Designing a minibinder for TsaE

A tryptophan on a short helix is the landmark of this site on TsaE, a tRNA threonylcarbamoyladenosine biosynthesis protein from Gammaproteobacteria. Around it lie nonpolar side chains, charged groups and loops. The binder is a 66-residue protein with two helices.

Target sequence: MKSILVNDEEQMYQFAKEYAQQLKPGQIIYLYGDLGAGKTTFVKGILKALGYTGNVKSPTYTLVESYEFDKFDIYHFDLYRLADPEELEWIGARDYFNQKDICFIEWPEKGKGFLPLNTTKVHIKYLAQGRQVDFY

Starting binder: SEREKKREIKALRKRAVDHLSAMLFYRELLEQSGGSGDREDYIERIAINFEKLVSVNEEAIEVKAQ

The two are predicted to dock like this:
């Protein structure tokens, strides 16, 4: 487990840029943290670092946002509003979990039993000043 | 073609996500209403979106089997 301190949004974007350089095909990243901790800001930083120039929307109400790149897609899930983890089966969630495309999943505990087990994790915690980011 | 099949599956998954998102939206409205207001309309909207979700999944199975 690695940890860093992030004092503001700019430092979150810098961390996201460095994290993006380590992304691997098919990687599934669980994002942990309370509401407003910076999960979506982190994903926005990843997309920006990879050259995405469009609007980046939070998937809280849309469940999944998709971003196309030349050789793969990035999918950004927010499962906060799921009523039942089984609902992931109803949207064909397994099709998103492949050896090519990269998935960022906010609130993964809401999908327990229906999400991949072999994942990397990013946990963003509030501090008195800024955030602590644990990643593993 | 495999390229067309992949594109069709992506479109079907997007439609499924939209229907589930709508179901969750109307369920939240139903829960917040406390059993008053337009309860029957919210229940109907959930049912319609579920029927469409089932249809989309059947279509996706057929496309994948091609």
């Amino acid at each position: 487990m690695k940890s860093i301190l992030v004092n503001d949004e700019e430092q979150m974007y810098q961390f996201a840029k460095e994290y993006a350089q380590q992304l691997k095909p098919g990687q599934i990243i669980y994002l942990y943290g309370d509401l407003g901790a910076g999960k979506t800001t982190f994903v926005k930083g990843i997309l920006k670092a990879l050259g995405y120039t469009g609007n980046v929307k939070s998937p809280t109400y849309t469940l999944v946002e998709s971003y196309e790149f030349d050789k793969f897609d990035i999918y950004h899930f927010d499962l906060y509003r799921l009523a039942d983890p089984e609902e992931l089966e109803w949207i064909g969630a397994r099709d998103y979990f492949n050896q090519k495309d990269i998935c960022f999943i906010e609130w993964p505990e809401k999908g327990k039993g229906f999400l991949p087990l072999n994942t990397t994790k990013v946990h963003i915690k509030y501090l008195a000043q800024g955030r602590q980011v644990d990643f593993y | 073609s495999e390229r067309e099949k992949k594109r069709e599956i992506k479109a079907l998954r997007k439609r499924a996500v939209d229907h589930l998102s709508a179901m969750l939206f109307y369920r939240e409205l139903l829960e917040q209403s406390g059993g008053s207001g337009d309860r029957e309309d919210y229940i109907e909207r959930i049912a319609i979106n579920f029927e469409k979700l089932v249809s989309v999944n059947e279509e996706a199975i057929e496309v994948k089997a091609q």

All structures and binding changes here come from computation, not from experiment. Each candidate is made from the baseline, the best design so far, and compared with it. Edited positions always belong to the binder.

1. F50, on helix 2, rests against the target's tryptophan, W90. What does F50L do? Prediction: affinity is about the same, and the baseline stays. Leucine makes no steady contact with the target, which suggests that this ring-to-ring packing contributes little.

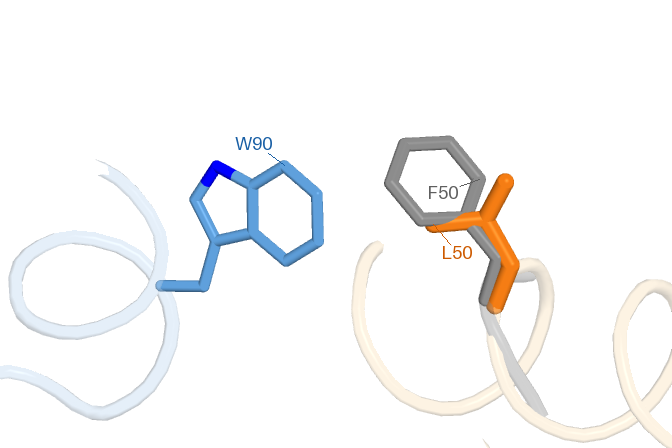
F50L beside target W90, with the old side chain in gray, the new one in orange and target residues in blue. Each close-up shows one of several predicted models, with close polar atoms joined by dashes; the text follows the consensus of the predictions, so the two can differ.

2. R27, on helix 1, lies against target A83. How does R27W fare? Prediction: the edit is expected to hurt badly and is dropped. No reliable bound structure emerges, so the cause is uncertain. A rigid, bulky ring may not fit where a flexible, charged chain does.

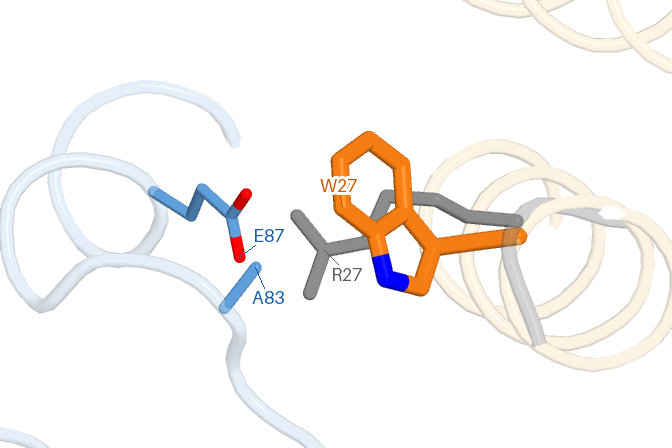
R27W, overlaid on the baseline's pose, near target A83 and E87.

3. F25, on helix 1, only grazes target R81. What follows from F25N? Prediction: affinity increases, and this candidate becomes the baseline. N25 hydrogen-bonds to R81, so the gain plausibly comes from replacing a little-used ring with an amide that can accept a bond from arginine.

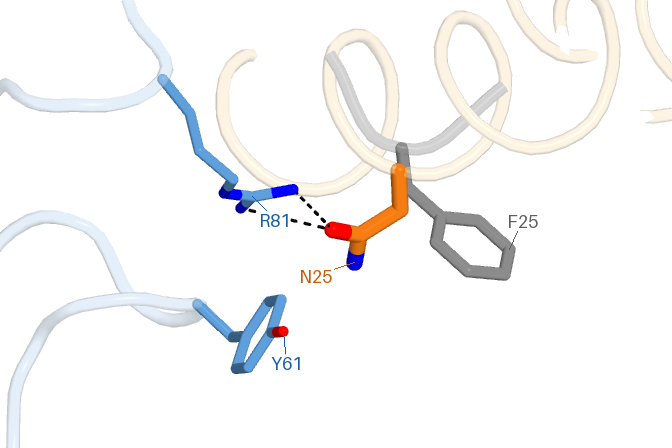
F25N with target Y61 and R81.

4. On helix 1, K6 sits near the like charge of target K100, while L20 nestles among target L63, E87, W90 and I91. What about K6W/L20H? Prediction: affinity decreases, so neither edit is kept. W6 finds no lasting partner. H20 hydrogen-bonds to E87 and still touches I91, but loses L63 and W90. That lost nonpolar packing may outweigh the new bond, though the two edits are not tested apart.

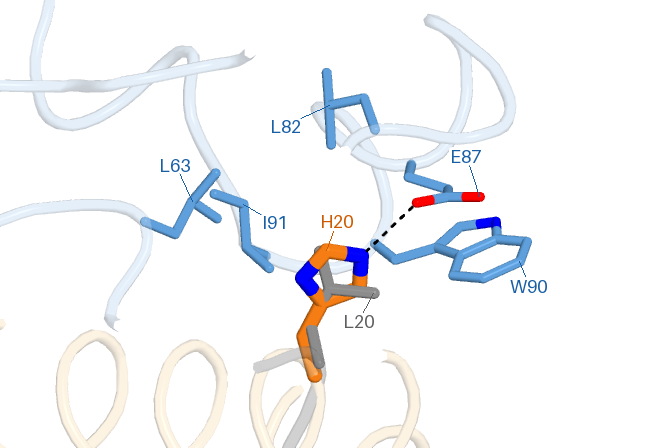
L20H among target L63, L82, E87, W90 and I91.

5. R13, on helix 1, hydrogen-bonds to target Y75 and the backbone of D95, and leans on D95 and Y96. F50 meets target W90. Does R13K/F50H change binding? Prediction: the pair is expected to hurt and is set aside. H50 still touches W90, but K13 retains only packing against D95. Binder K6 also loses its proximity to target K100. Lysine probably cannot replace arginine's broad, hydrogen-bonding tip, although histidine may share the blame.

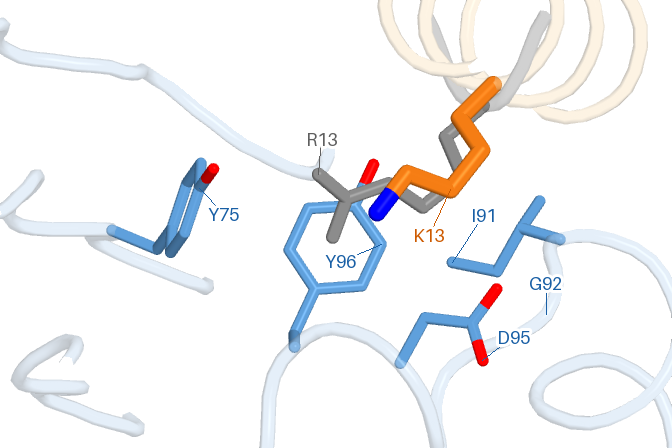
R13K with target Y75, I91, G92, D95 and Y96.

6. L53, on helix 2, presses against target W90. What happens with L53P? Prediction: affinity decreases sharply, and the baseline stands. The complex cannot be modelled with confidence. Proline lacks the backbone NH that a helix needs, so the damage may reflect a distorted helix as much as a missing leucine.

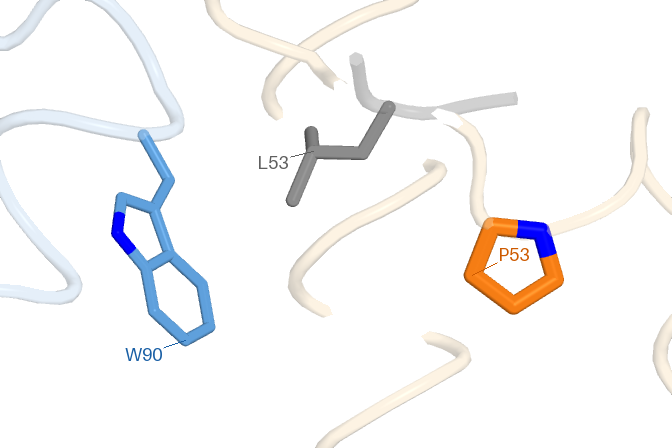
L53P, overlaid on the baseline's pose, beside target W90.

7. V17, on helix 1, contacts target L63, V64 and I91, and N25 bonds to target R81. Where does V17N/N25K lead? Prediction: a large decrease in affinity rules it out. N17 bonds to the backbone of T62 and keeps V64, but loses L63 and I91. K25 only brushes R81, and binder S21 shifts its backbone bond from target Y61 to T62. Both edits could be costly: one puts an amide in a greasy patch, the other a positive charge beside arginine.

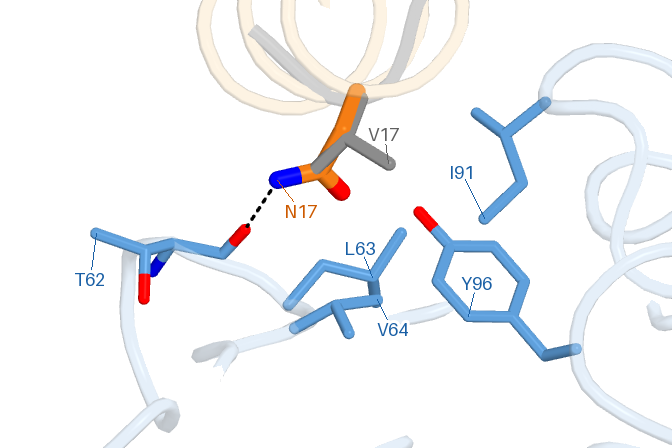
V17N with target T62, L63, V64, I91 and Y96.

8. K10, on helix 1, forms a salt bridge with target D73, and N57, on helix 2, bonds to the backbone of target W90. What is the effect of K10I/N57F? Prediction: these edits are expected to hurt greatly and are discarded. No dependable pose is found. Neither new side chain can make the old polar interaction, but the loss cannot be assigned to either one.

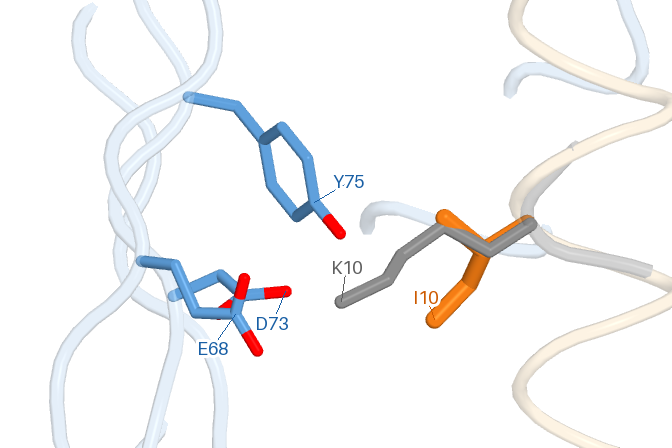
K10I, overlaid on the baseline's pose, near target E68, D73 and Y75.

9. On helix 1, S21 hydrogen-bonds to the backbone of target Y61, and L24 lies along target R81. How does S21V/L24I compare? Prediction: the pair is expected to help, and it joins F25N in a new baseline. V21 gives up the hydrogen bond and packs against T62, while I24 stays on R81. Compact, branched side chains may fit these loops more snugly, though their separate contributions are unknown.

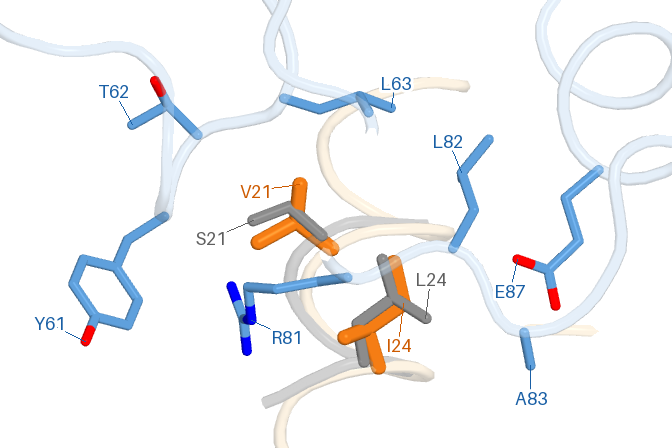
S21V/L24I with target Y61, T62, L63, R81, L82, A83 and E87.

10. G35, in the loop between the binder's helices, has no regular target contact. Does G35D matter? Prediction: affinity is essentially unchanged, and glycine stays. Aspartate also finds no partner, probably because the loop lies away from the interface.

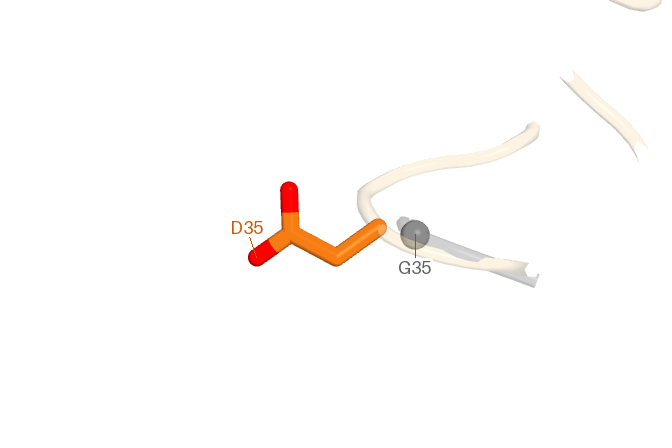
G35D, with no target residue near enough to draw.

11. A16, on helix 1, touches target I91. What comes of A16V? Prediction: there is no clear change in affinity, so alanine remains. V16 also touches I91, while binder N57 loses its bond to the backbone of target W90. The extra bulk seems tolerated, but it reaches no new partner.

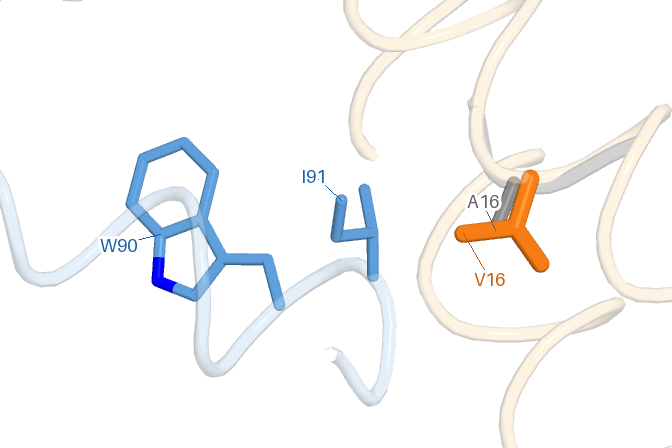
A16V beside target W90 and I91.

12. Neither E8 on helix 1 nor R45 on helix 2 steadily touches the target. What does E8R/R45Q bring? Prediction: affinity holds level, and the edits are not adopted. The new side chains make no steady contacts either, so these charge changes are probably too remote to matter.

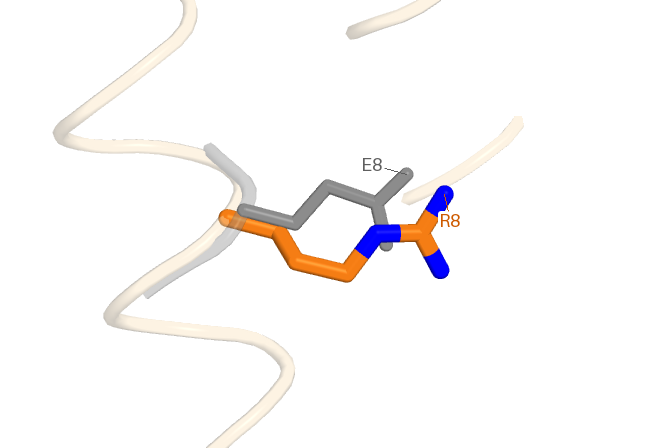
E8R, with no target residue within drawing range.

13. F50 still rests on target W90 in the current baseline. How does F50L behave in this setting? Prediction: affinity again barely moves, and phenylalanine is retained. Leucine loses the W90 contact as it did before, supporting the idea that this contact is dispensable.

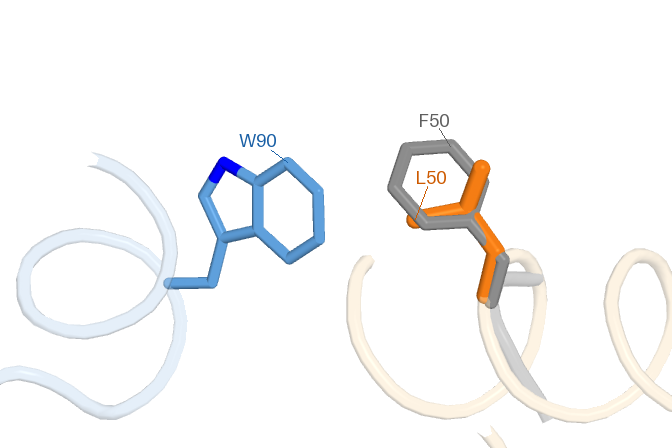
F50L on the current baseline, beside target W90.

14. V21, on helix 1, sits against target T62. What is the result of V21Y? Prediction: affinity decreases steeply, so valine stays. Tyrosine reaches Y61, T62, L63 and R81, but binder V17 loses target V64. The large ring may prop the helix away from its seat, which would explain how touching more residues can give a poorer fit.

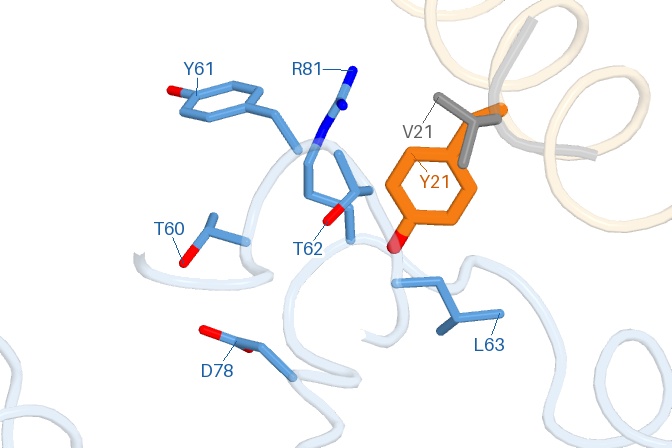
V21Y with target T60, Y61, T62, L63, D78 and R81.

15. N57, on helix 2, bonds to the backbone of target W90. What about N57E? Prediction: affinity stays much the same, and the baseline holds. E57 merely skims W90 and G92. The hydrogen bond therefore appears optional, consistent with its loss in candidate 11.

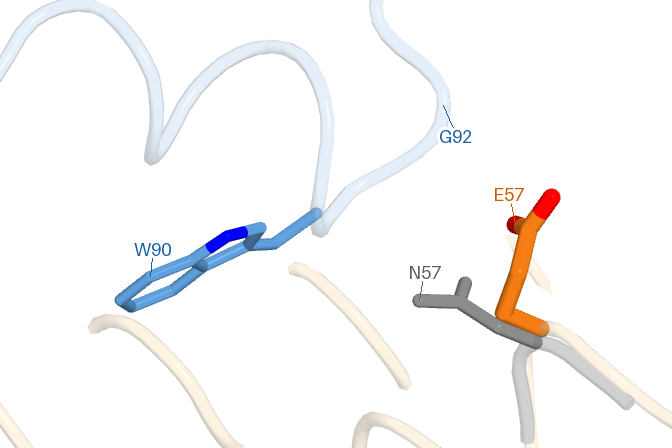
N57E near target W90 and G92.

16. V54 and A60, both on helix 2, make no persistent target contact. How does V54K/A60I perform? Prediction: it is expected neither to help nor to hurt, and is not carried forward. Neither new residue engages the target. Binder R13 gains a salt bridge to target D95, and the contacts do not explain why this brings no benefit.

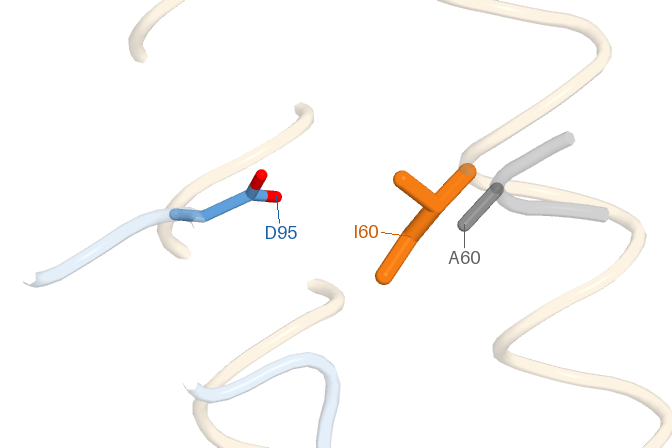
A60I near target D95.

The best design overall is candidate 9, carrying S21V/L24I/F25N. Its predicted affinity is far higher than that of the starting binder, and its interface is modelled with confidence.

Final binder: SEREKKREIKALRKRAVDHLVAMINYRELLEQSGGSGDREDYIERIAINFEKLVSVNEEAIEVKAQ

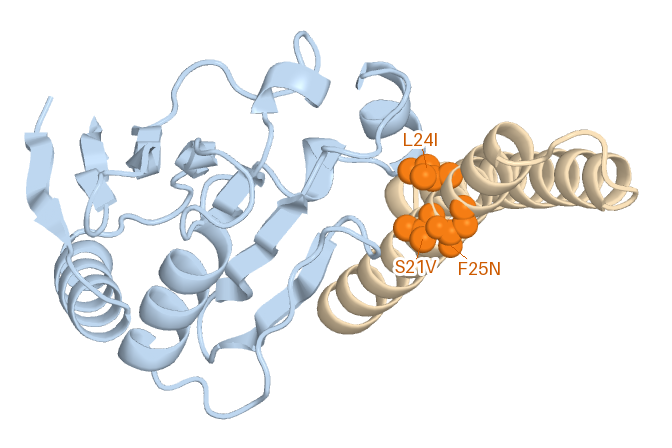
The whole final complex, with the target in pale blue, the binder in pale orange and side chains that differ from the start as orange spheres.

The predictions favor a nonpolar center on helix 1, with binder A16, V17 and L20 covering the patch formed by target L63, V64, W90 and I91. Binder M23 and L53 add packing on W90. Beside the target's loops, they favor compact branched residues, V21 on target T62 and I24 on target R81, with binder N25 offering R81 a hydrogen bond.

Around this center, the modelled interface pairs opposite charges: binder K10 with target D73, R27 with E87, E28 with R81, and K64 with D95. Of these, only position 27 is edited alone, and the E28 and K64 pairings are untested. Arginine at binder position 13 also appears worth keeping against target D95 and Y96. Binder positions 16, 50 and 57 tolerate the single edits tried, and edits away from the interface offer no predicted gain.

The predictions argue against tyrosine at binder position 21, tryptophan at 27 and proline at 53. Less firmly, because the evidence comes from paired edits, they discourage polar residues at 17 and 20, lysine at 13 or 25, and making both 10 and 57 nonpolar.